# Shaping an antibody against an ArnR1-like winged helix protein

The target is an ArnR1-like winged helix-turn-helix domain-containing protein from candidate division MSBL1.

Target sequence: MARSRCEIVSDILETVKNENDCKKTTIIRLANLDWDMASKYLNDLDKDGFLESFEDESKGNEVFELSKKGKLLLKSLKKIRKICTIL

Starting antibody Fv, numbered sequentially along each chain: VH: EVQLVESGAEVKKPGASVKVSCKASGYNIIYYKTTWVRQAPGQGLEWMGWIKASLGNTNYAQRLQGRVTMTTDTSTSTAYMELRSLRSDDTAVYYCARLNPDREHLLTPSFDPWGQGTLVTVSS VL: DIQMTQSPSSLSASVGDRVTITCRASQSVFNLYNWYQQKPGKAPKLLISADIDHLSGVPSRFSGSGSGTDFTLTISSLQPDDFATYYCQQSFYYPFTFGQGTKLEIK

A model of the two together, with the target as the first chain:
Amino acid sequence: MARSRCEIVSDILETVKNENDCKKTTIIRLANLDWDMASKYLNDLDKDGFLESFEDESKGNEVFELSKKGKLLLKSLKKIRKICTIL
Amino acid sequence: EVQLVESGAEVKKPGASVKVSCKASGYNIIYYKTTWVRQAPGQGLEWMGWIKASLGNTNYAQRLQGRVTMTTDTSTSTAYMELRSLRSDDTAVYYCARLNPDREHLLTPSFDPWGQGTLVTVSS
Amino acid sequence: DIQMTQSPSSLSASVGDRVTITCRASQSVFNLYNWYQQKPGKAPKLLISADIDHLSGVPSRFSGSGSGTDFTLTISSLQPDDFATYYCQQSFYYPFTFGQGTKLEIK
Repeated sequence: MARSRCEIVSDILETVKNENDCKKTTIIRLANLDWDMASKYLNDLDKDGFLESFEDESKGNEVFELSKKGKLLLKSLKKIRKICTIL
Repeated sequence: EVQLVESGAEVKKPGASVKVSCKASGYNIIYYKTTWVRQAPGQGLEWMGWIKASLGNTNYAQRLQGRVTMTTDTSTSTAYMELRSLRSDDTAVYYCARLNPDREHLLTPSFDPWGQGTLVTVSS
Repeated sequence: DIQMTQSPSSLSASVGDRVTITCRASQSVFNLYNWYQQKPGKAPKLLISADIDHLSGVPSRFSGSGSGTDFTLTISSLQPDDFATYYCQQSFYYPFTFGQGTKLEIK
């Protein structure tokens, strides 16, 4: 069963919101993605400013956080999902 | 100390290309959006685009698409902006700046620090 | 693109005056905006970020307010060092855009 693009984005943003020091591998595992999907979605979300990424303290890993824009998007996506289940 | 130092002033003819460098110290340049902003004499600030090499992402102003290329060299901690097919209205001071993400609850995405600026003069 | 329109474009004032510069966005940018100060021959300097009352190294006489489409920079008592050009800038929509600038000159 394929998730919609909006469902995948919501799952990614929710994962990043809930996980400290959230790495790409964590996102792949918890948002149920493969490596290619994760790469494409993370690049798009960073490019549009919904995610921010940084080098972690131990170096060699990139970690992700929600931007203010990303938090707004996640709130909107959760509301849309609730409406869709009613319809 | 977080610092950006740009290359020296350049004089170019129309049709040529220019490549401005921006050396970063105090942080790992590939994890930030290194942004280029230009300012024509007596004019305001124009966002040109950015590069974030860790994710392989660039974003260029639509007016400059096809003429601009932004790159990084991790070994020297240096970002580059190349502008091709120069015209006289490309005469400007070219700044690099680091885009600070909104990691802190109180900050918006903002440009800090800035390079000192590189004057590029395009004249025939 | 989001147009950022500053008012006034230039302004003459005396040391000690209270000065207000406004910026209007063509669409809501929420609270994702900044103010920069630029002196001749120098790079812009971040002066105000909407979510911080005051940045380190910025005098308390500078304050910012507003959200959505209308933003204000206030200098409560002008000092000689404050004569410069001021730019607002929005960080919500790409491309990030700047206001046209407000030149503040000594009267």

All structures and outcomes here are computed predictions, with no experiments behind them.

## Round 1

VH L55->H + VH P101->E + VL F92->E is strongly disfavored by the calculation. The variant has no reliable pose, so explanations are tentative. Originally, VH L55 rests on target D46, E62 and F64, VH P101 on target E52 and F54, and VL F92 on target K69 and L72. All three nonpolar side chains turn polar, and VH E101 could repel target E52. The starting design remains the current lead.

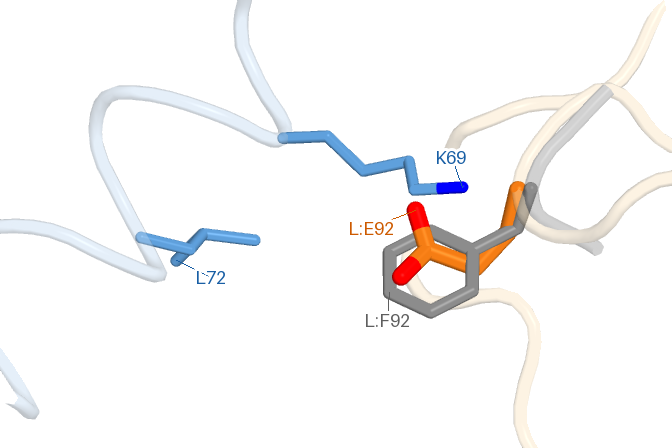
VL F92->E overlaid on the earlier pose near target K69 and L72, with the old side chain gray, the new one orange and target residues blue. Here and below, any dashes link polar atoms that lie close in one sampled model; a bond that most other predictions lack is treated as absent in the text.

## Round 2

VH Y31->F + VH L107->S + VL Y93->D is predicted to be advantageous and becomes the current lead. Without its hydroxyl, the VH 31 ring keeps target E55 and E62 and adds F54, a natural aromatic partner. VH S107 gives up a backbone hydrogen bond to target K68, but VH D102 gains a salt bridge there. VL D93 only grazes target K69, though the charges match well.

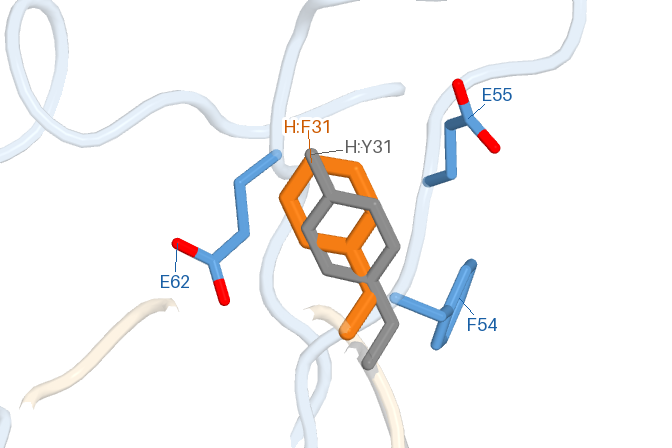
VH Y31->F with target F54, E55 and E62.

## Round 3

VH N28->T + VH Y32->W + VL L32->G is predicted to be tolerated, without gain, and is not kept. VH T28 and W32 turn glancing contacts into hydrogen bonds with target E55, while VL 32 stays marginal. However, VH F31 leaves target F54, and VH K33 and K52 lose bonds to target D46. Gains and losses may cancel.

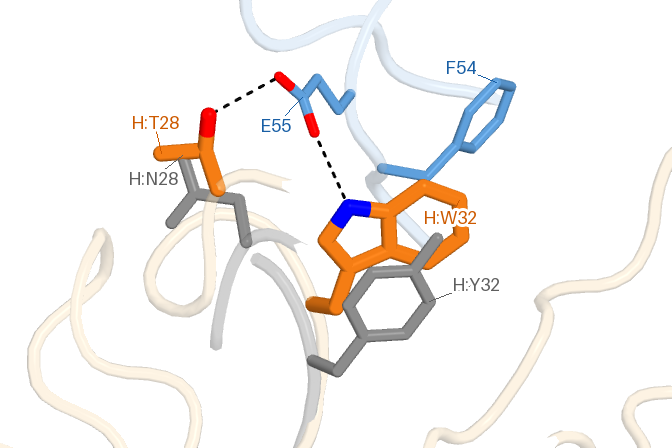
VH Y32->W and VH N28->T beside target F54 and E55.

## Round 4

The calculation heavily disfavors VH S54->L + VH T58->I + VH D102->K + VL D93->N, finding no dependable pose. Leucine cannot supply the hydroxyl bond from VH S54 to target E62. Lysine at VH 102 reverses a charge that paired with target K68, and VL N93 removes an acid near target K69. Poorer charge matching is a plausible cause.

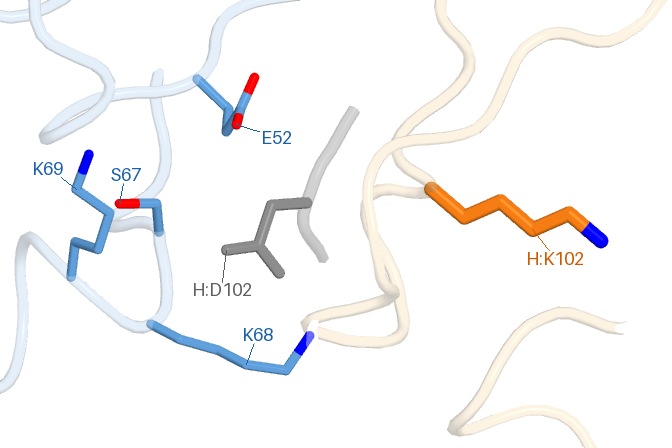
VH D102->K superimposed on the earlier pose, with target E52, S67, K68 and K69.

## Round 5

VH L99->I + VH L106->P + VL L32->V + VL D53->N is favored, and all four carry forward. VH P106 meets target E65, where leucine had no stable contact, and VL V32 settles against target K68, which leucine only brushed. VH 99 and VL 53 stay out of contact. Meanwhile, VH Y32 engages target E55, and an unfavorable pairing of VH D102 with target E52 gives way to a salt bridge from VH K33. Compact side chains may help these loops fit.

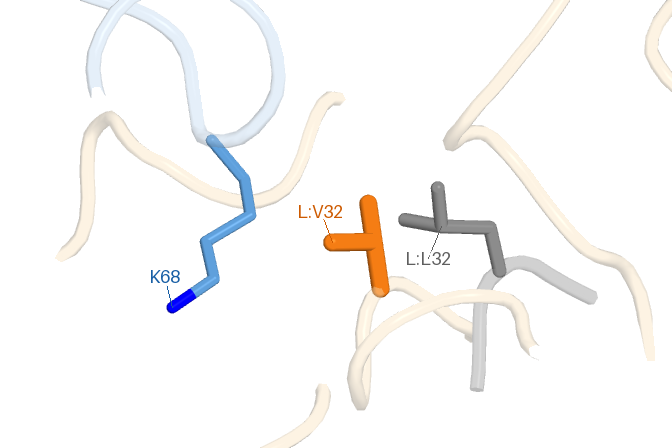
VL L32->V next to target K68.

## Round 6

VH P106->W + VH S107->Q + VL F92->Y is predicted to be damaging, so the current lead stands. VH W106 loses proline's contact with target E65, and VH Q107 skims less of the target than serine. VL Y92 holds only target K69, where phenylalanine also covered K68 and L72. Added bulk and a polar ring tip may fit poorly here.

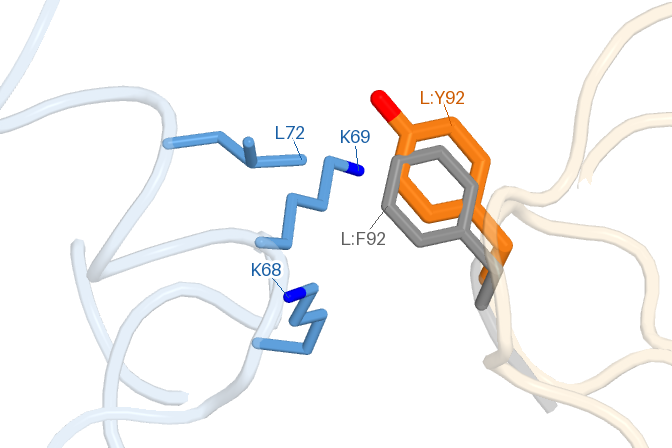
VL F92->Y with target K68, K69 and L72.

## Round 7

VH P106->S + VH S107->D + VL F30->Y + VL F96->W is disfavored and dropped. VH D107 gains a salt bridge to target K71, but VH S106 lets go of target E65. VL Y30 preserves contacts with target K68 and L72, and VL 96 remains uninvolved. Both replacements of VH P106 have lost its contact, suggesting that proline's rigidity helps.

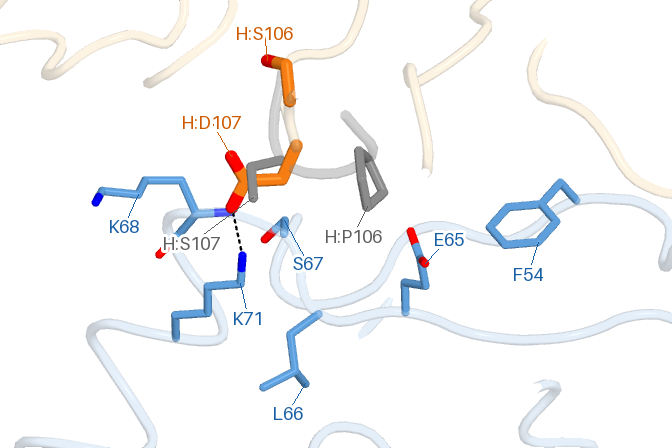
VH S107->D and VH P106->S near target E65, S67, K68 and K71.

## Round 8

For VH G56->S + VL F30->S + VL Y94->R, the prediction is damaging, and the current lead stays. VH S56 adds a backbone hydrogen bond to target N43, and VL R94 trades packing on target D48 and G49 for a D48 salt bridge and contacts with K47. But VL S30 abandons target K68 and L72, while VH T58 and N59 lose bonds to target K47. These losses probably outweigh the new bonds.

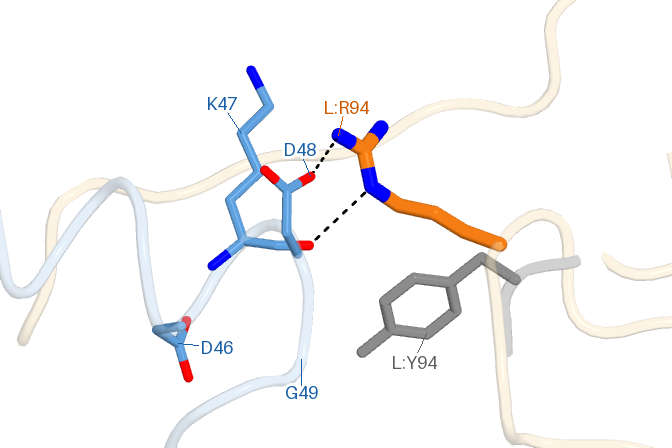
VL Y94->R beside target D46, K47, D48 and G49.

## Round 9

VH K52->T + VH P101->L + VL F30->E + VL Y94->Q is strongly disfavored and discarded, with no trustworthy pose. Threonine cannot reproduce the salt bridge from VH K52 to target E62. The other mutations remove rings that lay on target F54, L72 and G49, respectively, so several supports may fail together.

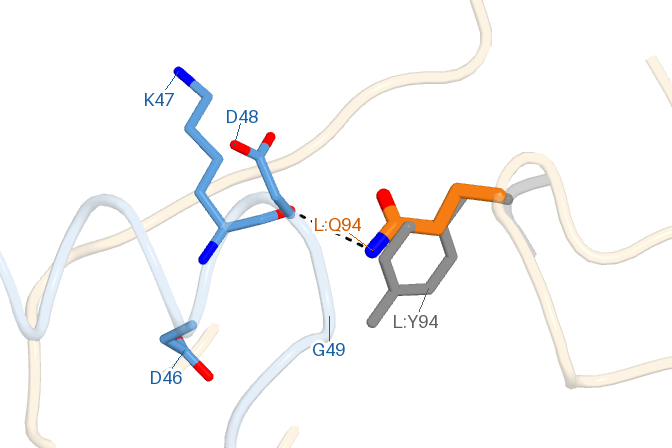
VL Y94->Q with target K47, D48 and G49.

## Round 10

The calculation disfavors VH N28->P + VH F31->W + VH Y32->K, leaving the current lead in place. VH P28 loses a faint contact with target E55. VH W31 hydrogen-bonds to that glutamate but releases target G60 and N61. Despite the acids nearby, VH K32 finds no steady partner, whereas tyrosine lay across target F54 and E55. Aromatic surface seems more useful here than charge.

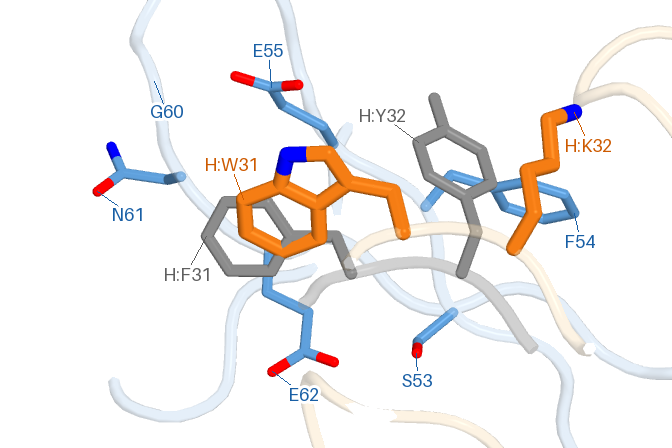
VH F31->W and VH Y32->K near target F54, E55, G60, N61 and E62.

## Round 11

VH F31->R + VH L55->I + VH N57->Q is predicted to be severely damaging and is set aside. No convincing pose emerges. Beyond losing the VH F31 ring, the variant alters two residues on the target helix carrying N43, D46 and K47. Isoleucine branches closer to the backbone, and glutamine's extra carbon could misplace the amide that VH N57 presents to target N43 and D46.

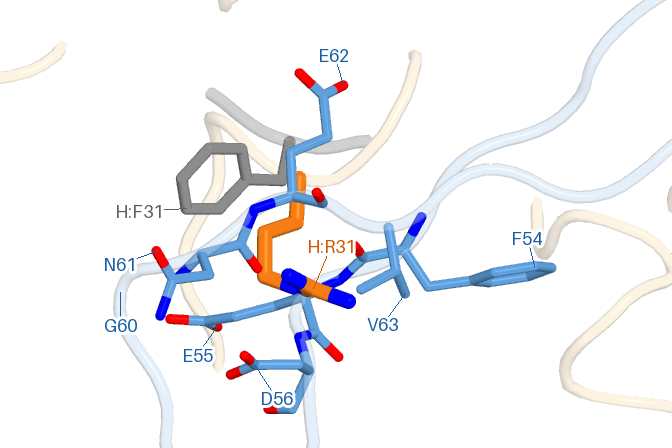
VH F31->R placed on the earlier pose near target E55, G60, N61 and E62.

## Round 12

VH Y32->H + VH S54->K + VH L55->N + VH R103->T is also heavily disfavored, again without a reliable pose, and is not kept. VH Y32 and R103 both covered target F54, while VH L55 rested on target D46 and F64. VH K54 could in principle pair with target E62, but may be too long for serine's place.

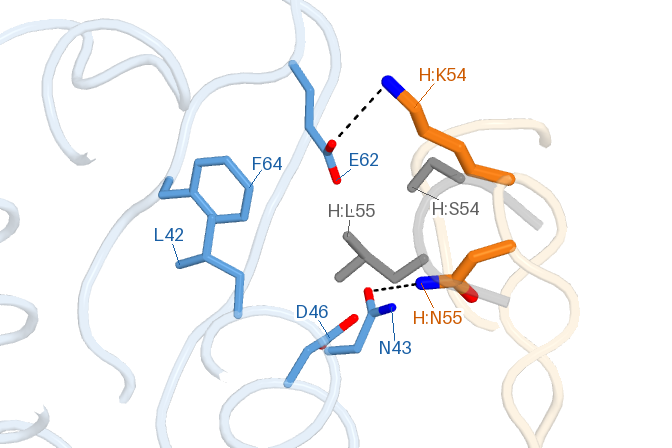
VH L55->N and VH S54->K with target N43, D46, E62 and F64.

## Round 13

VL F30->Y + VL D51->A + VL L55->Q is predicted to be highly advantageous and becomes the current lead. VL Y30 touches target K68 and L72 just as phenylalanine did, and the other two positions have no steady contacts before or after. These contacts do not explain the gain. It may be indirect: VH H105 now hydrogen-bonds to target E65, and VH P106 moves onto target S67 and K68. VL F30->Y also appeared in the disfavored round 7, so it cannot simply take the credit.

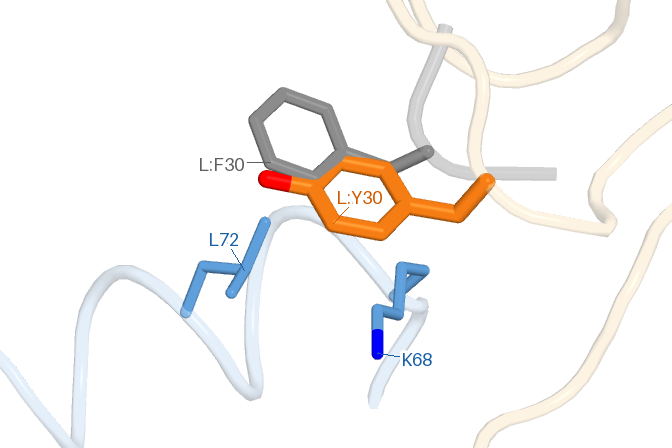
VL F30->Y with target K68 and L72.

## Round 14

VH Y32->A + VH K52->R + VL Y94->R is strongly disfavored and goes no further. VH R52 adds a salt bridge to target D46, and VL R94 again pairs with target D48. Yet VH A32 forfeits target F54 and E55, VH H105 loses its bond to target E65, and VH P106 shifts off target S67 and K68. Extra salt bridges apparently cannot compensate.

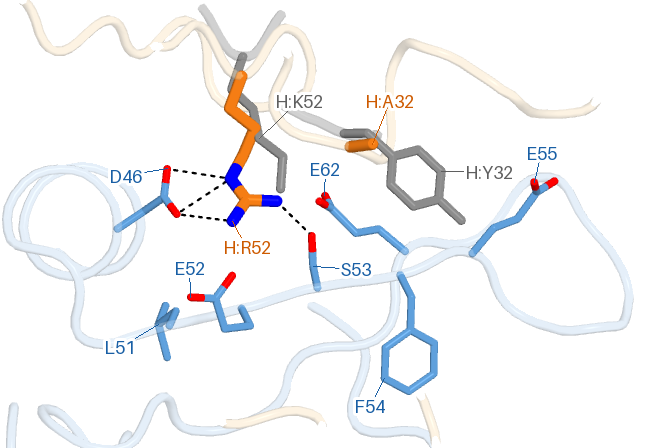
VH K52->R and VH Y32->A near target D46, S53, F54, E55 and E62.

## Round 15

The calculation finds VH R103->G + VH H105->R + VL F92->T very damaging, so the current lead holds. Glycine removes packing on target F54 and a salt bridge to target E57. VH R105 bonds to the backbone of target K17 instead of to E65. VL T92 merely brushes target K69, where phenylalanine spanned K68, K69 and L72. Both chains lose coverage, likely explaining the drop.

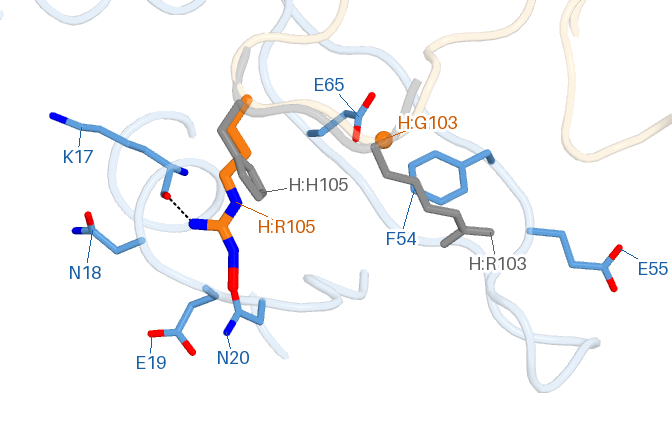
VH R103->G and VH H105->R with target K17, F54 and E65.

## Round 16

VH N28->D + VH F31->G + VH H105->V is predicted to be highly damaging and is not adopted. VH D28 puts an acid next to target E55. VH G31 makes a backbone hydrogen bond there, but loses the ring's packing along target E55 and G60 to E62. VH V105 cannot replace histidine's bond to target E65, and VH Y32 slips off target E55 too.

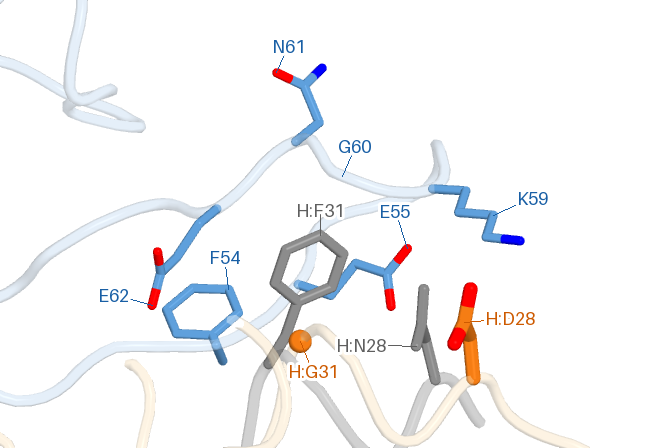
VH F31->G and VH N28->D beside target E55, G60, N61 and E62.

## What the predictions favor

The best design comes from round 13 and combines the mutations of rounds 2, 5 and 13. Its modelled interface is confident and greatly improves on the start.

Final sequence: VH: EVQLVESGAEVKKPGASVKVSCKASGYNIIFYKTTWVRQAPGQGLEWMGWIKASLGNTNYAQRLQGRVTMTTDTSTSTAYMELRSLRSDDTAVYYCARINPDREHPSTPSFDPWGQGTLVTVSS VL: DIQMTQSPSSLSASVGDRVTITCRASQSVYNVYNWYQQKPGKAPKLLISAAINHQSGVPSRFSGSGSGTDFTLTISSLQPDDFATYYCQQSFDYPFTFGQGTKLEIK

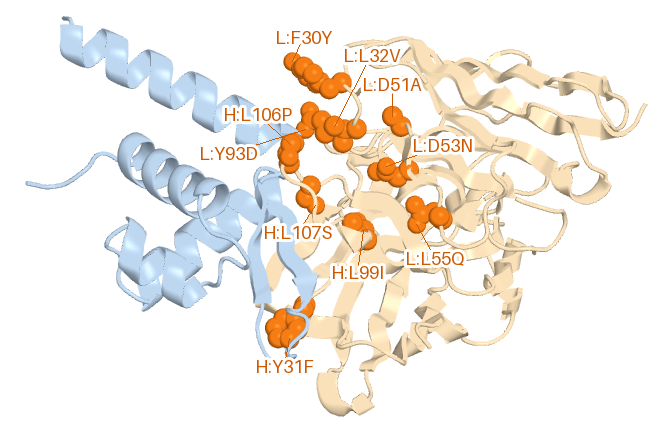
The final complex, with the target pale blue, the antibody pale orange and side chains that differ from the start as orange spheres.

Because mutations always came in groups, individual preferences remain inferences. Along the target's strands and adjoining loop, the predictions favor rings at VH 31 and 32, with VH P101 and R103 also covering target F54. Target E62 takes a lysine at VH 52 and a small hydroxyl at VH 54, while target E65 takes a hydrogen bond from VH H105.

The target helix bearing N43 to D48 suits leucine at VH 55, a short amide at VH 57, a positive charge at VH 33 and aromatics at VH 50 and VL 94. Around target K68, K69 and L72, the predictions favor aromatics at VL 30 and 92, compact VL V32, VH P106 and VH S107, and an acid at VL 93.

They argue against trading these rings for small or charged side chains, enlarging VH 106 and 107, or putting like charges together. Above all, a new salt bridge does not appear to repay lost packing.